A tyrosine on a β-strand of the bacterial target, Immunity protein 10, offered its aromatic ring to several loops of a nanobody binder. Variants of this nanobody were each made from, and ranked against, the best design so far. All structures and binding outcomes were computed predictions of the interface, and none was tested by experiment.

Target sequence: MEIISINTYYKIEDDILTIAFADSDKPNPDNYLILQREVDDLEYYYYEINSQQYSGIGGFKRVEIYSNKLVIYFQEKQKIYQNSIENLIITYKPDKRLNEFIEYIFGESDCEVVVY

Starting nanobody, numbered sequentially along the chain: QWQLVESGGGLVQAGGSLRLSCTASGFTSSIFGMGWYRQTAGNEREWVAFIFENGPITYADSVKGRFTISRDNAKNTVYLQMNSLKPEDTAVYYCAASTFLSFFELHWGQGTPVTVSS

In silico complex, binder last:
């Protein structure tokens, strides 16, 4: 599954880092990824793909971080509506602070992190 | 229980103006964005205007230059100034809000009807 993010958001508020990728400027985009982690939480990140019903805490096997994309490999296949996905590719405009926050989301977590 | 309370709808002649307001209350997580959708009979709700807590404003192309969204953060209130109204702007206008935890899954008001007569 691939998302081309034309609207990328990130902020720390109330001690929670949020990163959101969306394929449109709509407030309820059709395709999105949300990543969240409490700044002081050393255990887990939250993810959400296209709906709150397609969410979880942890469960990524590996993430590959590029300047312009994030590749997520799941420990277990994700069922999104009628589709079964083994990986998710997010393409976005390069942003150094964004990449630092992506690395923070997954730091000291359950998944392998590879930075290119 | 959270609420979104809309006001300002009604009947107006083409070329006229209306100002909608929506006040959010009772939310247990912080409001992240507020705005307006509209719906005509037989169609899905359509995005009109939205303002995020961090300042970005988005408008549908069909209302750009005619509608202006603004926010009073202290009162959790959003306003929609609708100018140069056209008959095709006739719809039920829904206040929509996202919270830090709901983010892209919006909370909805009950809607306020707007009718633009020719």
């Amino acid at each position: 599954m691939e998302i081309i993010s034309i609207n990328t958001y990130y902020k720390i508020e109330d001690d929670i880092l949020t990163i959101a990728f969306a394929d449109s400027d709509k407030p309820n985009p059709d395709n999105y990824l949300i990543l969240q982690r409490e700044v002081d939480d050393l255990e887990y990140y939250y993810y959400e793909i296209n709906s709150q019903q397609y969410s979880g805490i942890g469960g990524f096997k590996r993430v590959e971080i590029y300047s312009n994309k994030l590749v997520i490999y799941f420990q277990e296949k994700q069922k999104i509506y009628q589709n079964s996905i083994e990986n998710l590719i997010i393409t976005y405009k390069p942003d150094k602070r964004l990449n630092e926050f992506i690395e923070y989301i997954f730091g000291e977590s359950d998944c392998e992190v590879v930075v290119y | 229980q959270w609420q979104l309370v809309e006001s300002g709808g009604g009947l107006v002649q083409a070329g006229g103006s209306l100002r909608l307001s929506c006040t959010a209350s009772g939310f247990t997580s912080s409001i992240f964005g507020m705005g307006w959708y509209r719906q005509t009979a037989g169609n899905e709700r359509e995005w009109v205007a939205f303002i995020f807590e961090n300042g970005p404003i988005t408008y549908a192309d069909s209302v750009k230059g005619r509608f202006t969204i603004s926010r009073d953060n202290a009162k959790n209130t959003v306003y929609l100034q609708m100018n140069s109204l056209k008959p095709e702007d006739t719809a039920v206008y829904y206040c929509a809000a996202s919270t830090f935890l709901s983010f892209f899954e919006l909370h909805w008001g009950q809607g306020t009807p707007v009718t633009v007569s020719s």

The tyrosine, target Tyr9, adjoined a hydrophobic patch formed by Ala20, Ala22, Tyr32 and Ile34. The site also included the charged Lys11 and Glu13 and a loop running from Asp25 to Pro29. In the starting model, the binder's CDR3 covered the patch, while its framework residues Tyr37 and Trp47 rested against the loop.

## Phe32→His

Binder Phe32, in CDR1, lay against target Tyr9. Changing it to histidine increased the predicted affinity, and the mutation was carried forward. His32 met the same tyrosine with a smaller, more polar ring, so the contacts did not explain the gain.

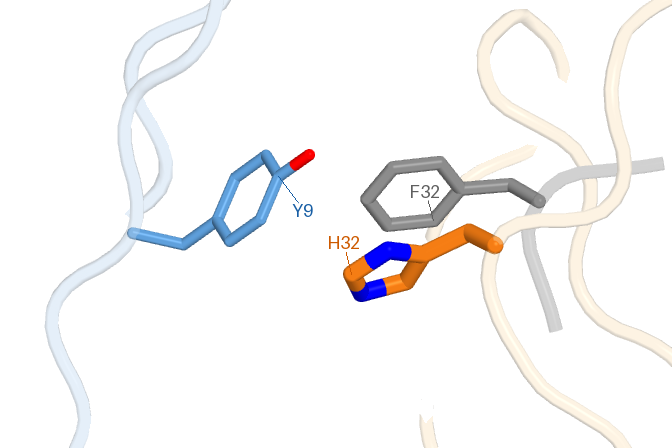
Phe32→His beside target Tyr9, with the old side chain in gray, the new one in orange and the target in blue. Each close-up shows one of several predicted models, with close polar atoms joined by dashes; some don't hold up in repeat predictions, and the text doesn't count them.

## Phe100→Trp + Phe103→Ile

In CDR3, Phe100 contacted target Tyr9, Lys11 and Glu13 and made a backbone hydrogen bond to Gln36, while binder Phe103 covered target Tyr9, Thr18, Ala20 and Ile34. The variant was a predicted improvement on the best design so far, and both mutations were kept.

Trp100 spread across target Tyr9, Tyr10, Lys11 and Thr18 and retained the backbone bond, while Ile103 kept all its predecessor's partners except Thr18. Binder Ser29 and Ser30 gained hydrogen bonds to target Glu13, as did the Leu101 backbone to target Gln36, although binder Glu105 lost its bond to target Ser51. The broader indole may have seated the loops better on the strands, but the two mutations were not tested separately.

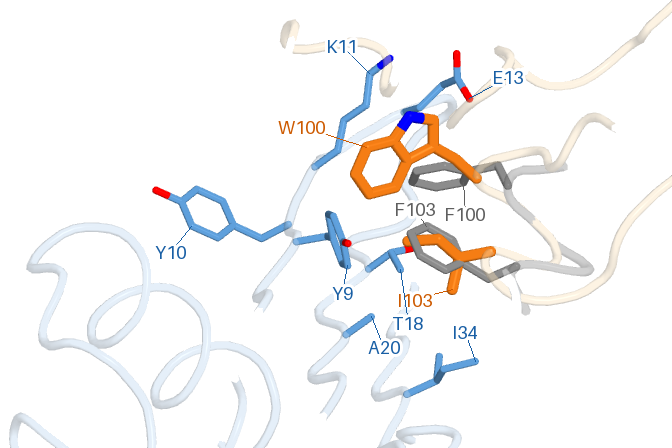
Phe100→Trp + Phe103→Ile with target Tyr9, Tyr10, Lys11, Glu13, Thr18, Ala20 and Ile34.

## Phe50→Met + Ile103→Trp

CDR2 residue Phe50 rested on target Pro27, and binder Ile103 sat among target Tyr9, Ala20 and Ile34. Versus the best design so far, this variant was predicted to bind far worse and was discarded. It could not be placed reliably on the target. Tryptophan may have crowded the patch, or methionine may have been a poor substitute for a ring stacked on proline.

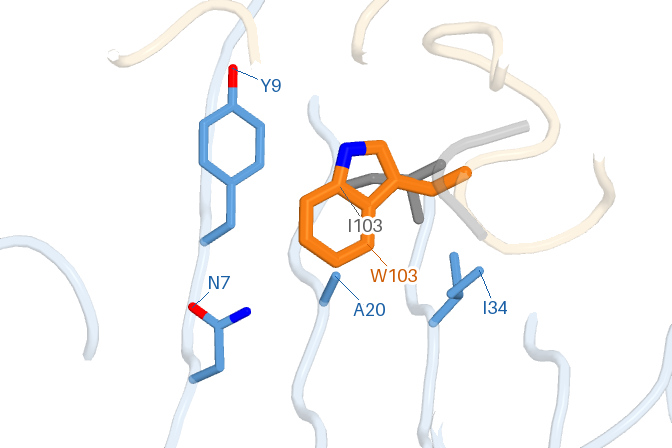
Ile103→Trp with target Asn7, Tyr9, Ala20 and Ile34.

## Phe52→His + Trp100→Phe

Phe52 in CDR2 touched target Tyr9, and binder Trp100 spanned target Tyr9 to Lys11 and Thr18. With both replaced, the binder was expected to hold the target more loosely, and neither mutation was kept.

His52 had no stable partner, and Phe100 shifted to target Glu13, Ile16 and Thr18. The CDR1 serines lost hydrogen bonds to Glu13, and the salt bridge from binder Glu53 to target Lys11 disappeared. The smaller ring plausibly anchored this region less well, though His52 may have contributed.

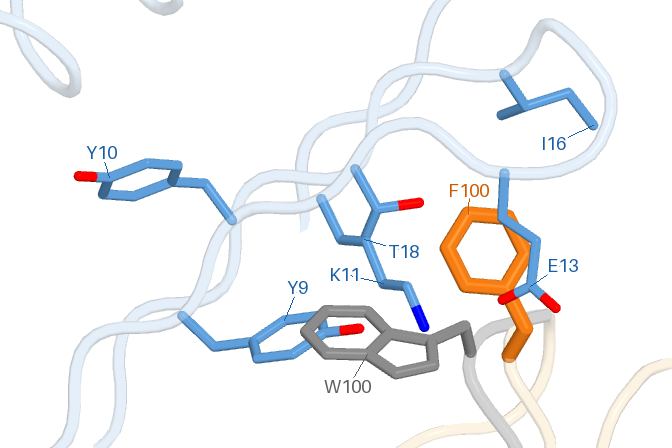
Trp100→Phe with target Tyr9, Tyr10, Lys11, Glu13, Ile16 and Thr18.

## His32→Phe

Binder His32, against target Tyr9, was returned to phenylalanine. The variant was predicted to be roughly on par with the best design so far, so histidine stayed. Phe32 still met Tyr9, although binder Ile103 no longer did. The earlier advantage of histidine may have depended on the original CDR3.

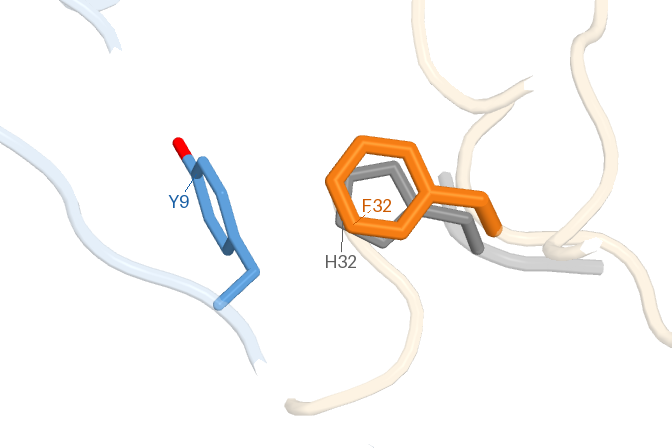
His32→Phe beside target Tyr9.

## Thr58→Asp + Trp100→Glu

Thr58 in CDR2 contacted target Asp25, while binder Trp100 lay along the strand bearing target Lys11. Making both acidic sharply decreased the predicted affinity, and the variant was dropped.

Asp58 made no lasting contact. Glu100 formed a salt bridge with target Lys11 but sat close to Glu13, and CDR1 again lost hydrogen bonds there. Repulsion from the target's carboxylates at either position, together with the loss of the indole, probably outweighed the new bridge.

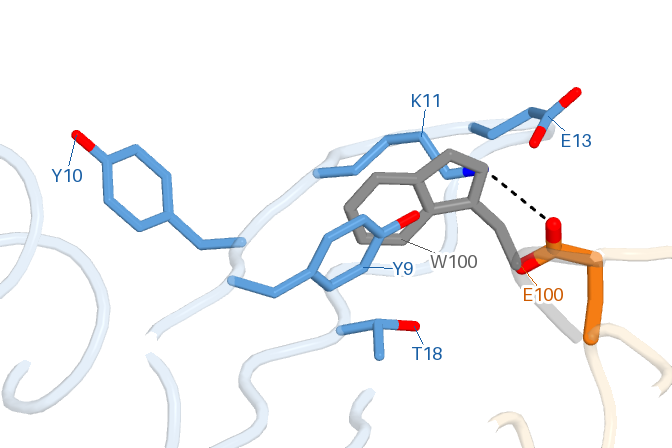
Trp100→Glu with target Tyr9, Tyr10, Lys11, Glu13 and Thr18.

## Ser29→Ile

Ser29 in CDR1 was hydrogen-bonded to target Glu13. Its mutation to isoleucine was a large computed regression from the best design so far and was not retained. No dependable model of the complex emerged. Isoleucine has no hydroxyl to offer a carboxylate, and its branched bulk may also have disturbed the loop.

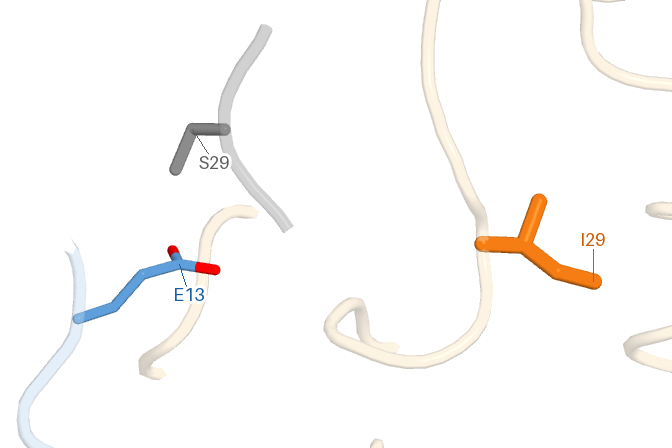
Ser29→Ile near target Glu13, with the variant laid onto the earlier design's pose.

## Glu105→Asp

Glu105 in CDR3 formed a hydrogen bond with target Gln52. Compared with the best design so far, the aspartate variant was predicted to bind about equally well, and glutamate remained. Asp105 made the same bond, suggesting that the shorter side chain still had enough reach.

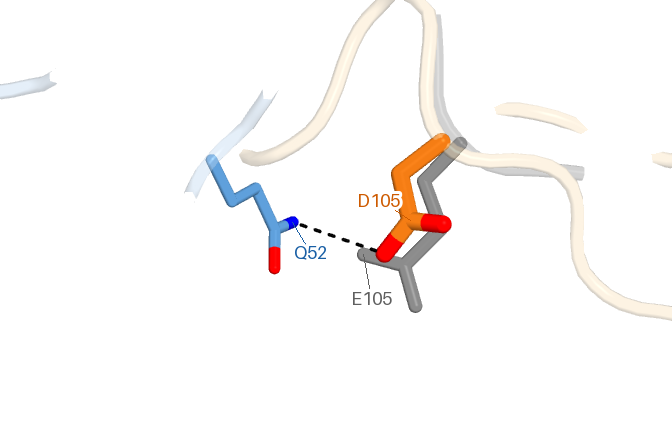
Glu105→Asp beside target Gln52.

## Ser30→Leu + Leu106→Trp

Ser30 in CDR1 bonded to target Glu13 through both backbone and side chain, and Leu106 in CDR3 leaned on target Asn28. The variant was modelled as binding much like the best design so far and was not adopted.

Leu30 kept the backbone bond and lay against Glu13, while Trp106 hydrogen-bonded to target Asn28 and the Pro27 backbone. Binder Thr58 and Ser102 also gained bonds, to target Asp25 and Gln52 respectively. However, binder Ser29 lost its bond, and Ile103 withdrew from target Tyr9 and Ala20, so gains and losses may have cancelled.

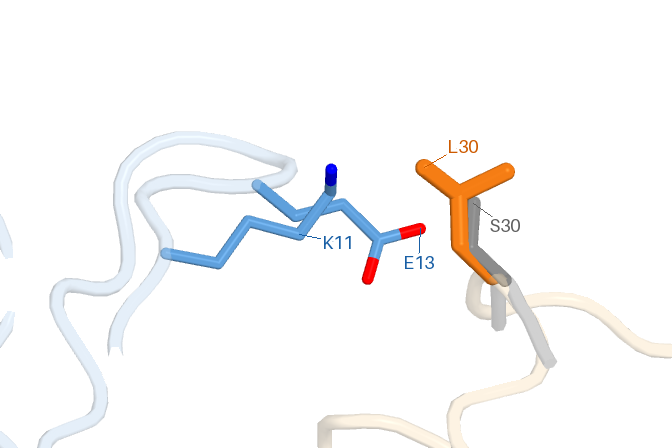
Ser30→Leu with target Lys11 and Glu13.

## His32→Trp + Phe104→Val

Binder His32 touched target Tyr9, whereas Phe104 in CDR3 nestled among target Tyr9, Ala20, Ala22, Pro29, Tyr32 and Ile34. Prediction made this a much poorer binder than the best design so far, and it was set aside. Its binding position was uncertain. Valine was probably too small to cover the patch, although a bulky Trp32 could also have interfered.

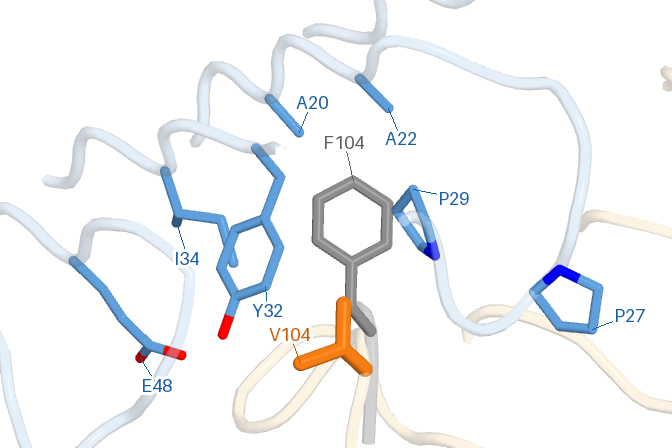
Phe104→Val with target Ala20, Ala22, Pro27, Pro29, Tyr32, Ile34 and Glu48.

## Ser30→His + Trp100→Leu

Binder Ser30 engaged target Glu13, and binder Trp100 covered target Tyr9 to Lys11 and Thr18. Together, the mutations lowered the computed affinity, and neither was carried forward.

His30 only grazed target Glu13 and Asp14. Leu100 kept the backbone bond to target Gln36 but moved to Glu13 and Ile16, and the binder lost the Ser29 hydrogen bond and the Glu53 salt bridge. The resemblance to the earlier Trp100→Phe variant suggested a shared cause in the missing indole, without excluding an effect of His30.

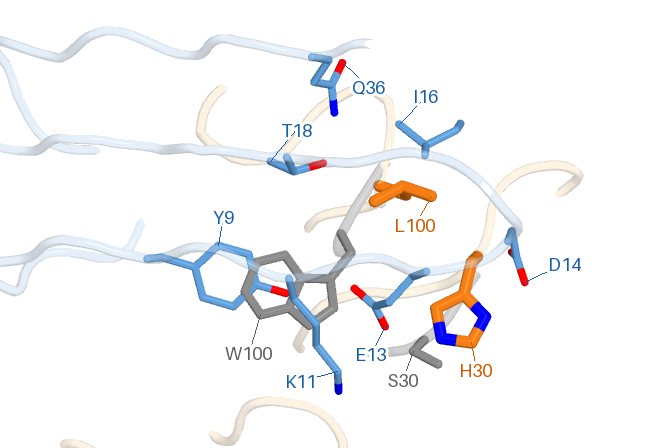
Ser30→His + Trp100→Leu with target Tyr9, Lys11, Glu13, Asp14, Ile16, Thr18 and Gln36.

## Ser29→Arg + Phe104→Arg

Arginine replaced both binder Ser29, the partner of target Glu13, and binder Phe104, on the hydrophobic patch. The result was a steep predicted decline from the best design so far, and it was rejected. No reliable arrangement was found. Burying a charge at position 104 would probably be costly, and Arg29 may have been too long for its site despite complementing the charge of Glu13.

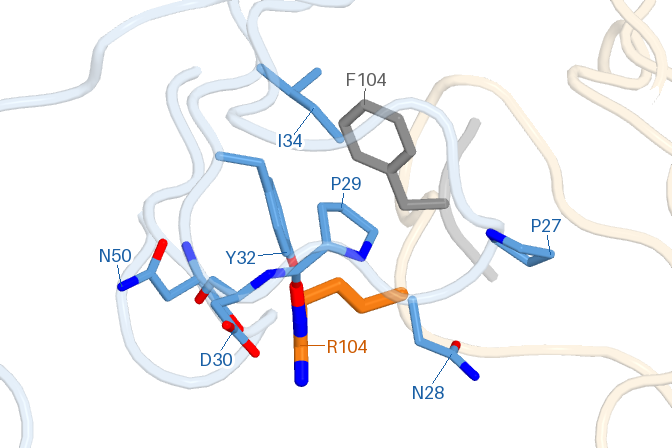
Phe104→Arg with target Pro27, Asn28, Pro29, Asp30, Tyr32, Ile34 and Asn50.

## Ser102→Leu + Ile103→Trp

In CDR3, Ser102 only brushed target Gln52, while Ile103 contacted target Tyr9, Ala20 and Ile34. Against the best design so far, the variant was expected to bind far worse and was abandoned. Its contacts could not be assigned with confidence. Both variants containing Trp103 had now behaved alike, which pointed to excess bulk there, although neither isolated the mutation.

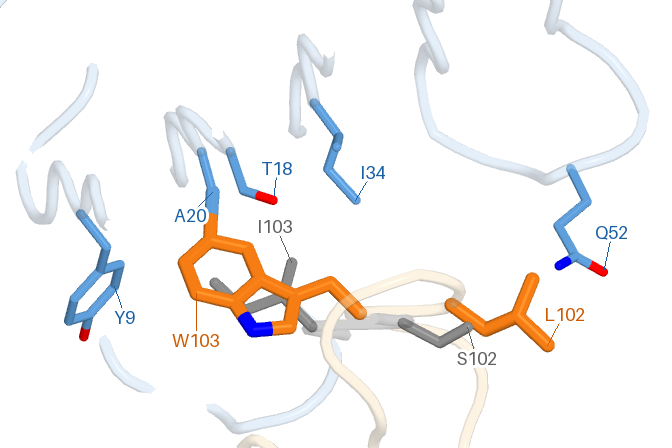
Ser102→Leu + Ile103→Trp with target Tyr9, Thr18, Ala20, Ile34 and Gln52.

## His32→Phe + Phe104→Gly

Binder His32 and Phe104 both touched target Tyr9, with Phe104 also covering the adjoining patch. The mutated binder was predicted to hold the target much more loosely and was not kept.

Phe32 preserved its contact, but Gly104 scarcely reached target Tyr32, Ile34 and Glu48, and binder Ile103 and Leu106 lost contacts too. Because His32→Phe alone had been about neutral, the loss most likely came from removing the ring at position 104, which appeared to steady the neighbouring CDR3 residues as well.

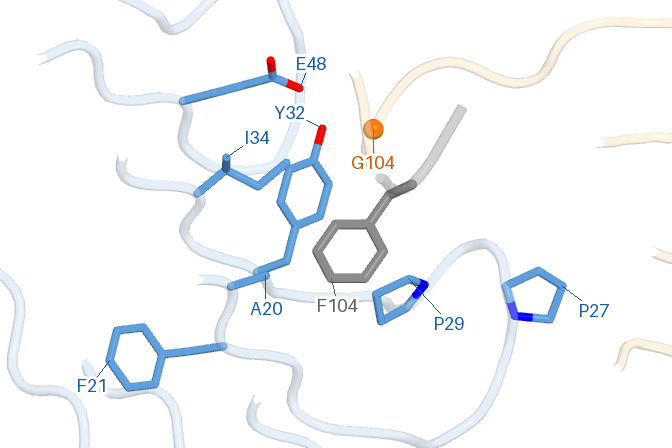
Phe104→Gly with target Ala20, Phe21, Pro27, Pro29, Tyr32, Ile34 and Glu48.

## Trp100→Phe + Phe104→Thr

Binder Trp100 lay over target Tyr9 to Lys11, and binder Phe104 over the patch around target Ala20 and Ile34. This variant was computed to be a far poorer binder than the best design so far and was discarded. It had no well-defined placement. A small, polar threonine probably suited the patch badly, and losing the indole may have compounded the effect.

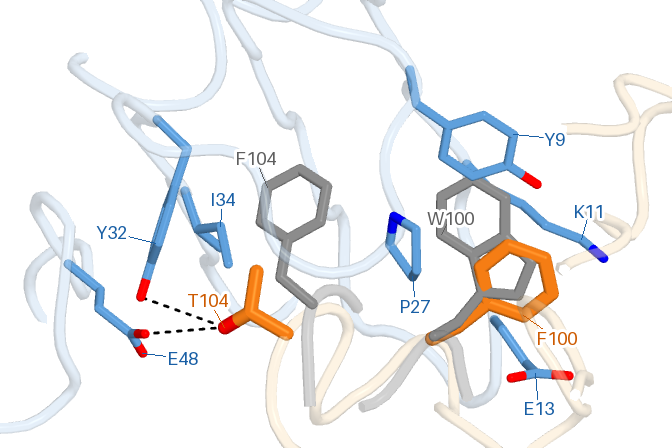
Trp100→Phe + Phe104→Thr with target Tyr9, Lys11, Glu13, Pro27, Tyr32, Ile34 and Glu48.

## Phe52→Tyr + Pro56→Thr

In CDR2, Phe52 contacted target Tyr9, and Pro56 had no consistent partner. The paired mutations increased the predicted affinity, and both were carried forward.

Tyr52 only skimmed target Asp25, Lys26 and Pro27, and Thr56 still made no stable contact, so the contacts did not account for the gain. A hydroxyl near the polar target loop, or a CDR2 backbone freed from proline, might have helped.

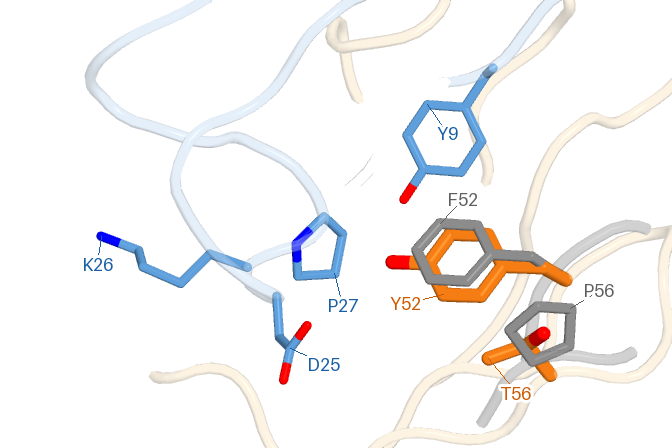
Phe52→Tyr + Pro56→Thr with target Tyr9, Asp25, Lys26 and Pro27.

## Trp100→Ile + Leu106→Thr

In the updated binder, Trp100 still covered target Tyr9, Tyr10, Lys11 and Thr18, and Leu106 met target Asn28. Replacing them gave a large predicted regression from the best design so far, which was therefore retained.

Ile100 kept the backbone bond to target Gln36 but shifted to Glu13 and Asp14, and Thr106 hardly reached Asn28. Both CDR1 serines lost their bonds to Glu13, although Ser30 found Asp14. Again a smaller residue at position 100 seemed unable to hold the indole's place, though Thr106 may have added to the loss.

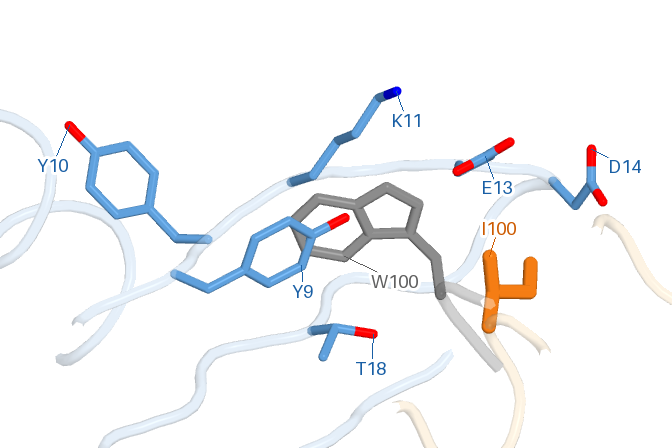
Trp100→Ile with target Tyr9, Tyr10, Lys11, Glu13, Asp14 and Thr18.

## The resulting design

The best design overall carried Phe32→His + Phe52→Tyr + Pro56→Thr + Phe100→Trp + Phe103→Ile. It was predicted to bind far better than the starting nanobody, and its interface was modelled with moderate confidence.

Final sequence: QWQLVESGGGLVQAGGSLRLSCTASGFTSSIHGMGWYRQTAGNEREWVAFIYENGTITYADSVKGRFTISRDNAKNTVYLQMNSLKPEDTAVYYCAASTWLSIFELHWGQGTPVTVSS

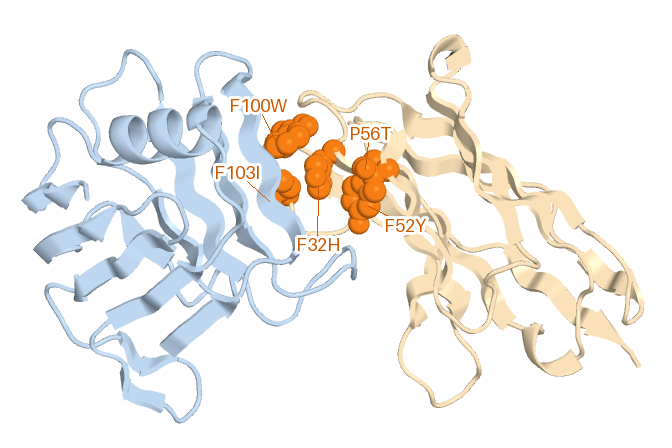
The whole final complex, with the target in pale blue, the binder in pale orange and side chains that differ from the start as orange spheres.

The predictions favored a binder anchored by CDR3, with tryptophan at position 100 across target Tyr9 to Lys11, phenylalanine at 104 on the hydrophobic patch, and a moderately sized hydrophobic residue such as isoleucine at 103. In CDR1, they favored a small hydrogen-bond donor at 29, facing target Glu13, and accepted histidine or phenylalanine at 32. Binder position 105 tolerated either acidic residue, and Tyr52 with Thr56 was preferred as a pair, for unclear reasons. The binder's aromatic Tyr37, Trp47 and Phe50 lay against target Pro27, though none was tested alone.

The predictions disfavored small or charged residues at binder position 104, tryptophan at 103, bulky residues at 29, smaller replacements for Trp100, and new acidic groups near target Glu13 or Asp25. Many of these preferences rested on paired mutations, and the most direct evidence was for preserving Ser29 and Phe104.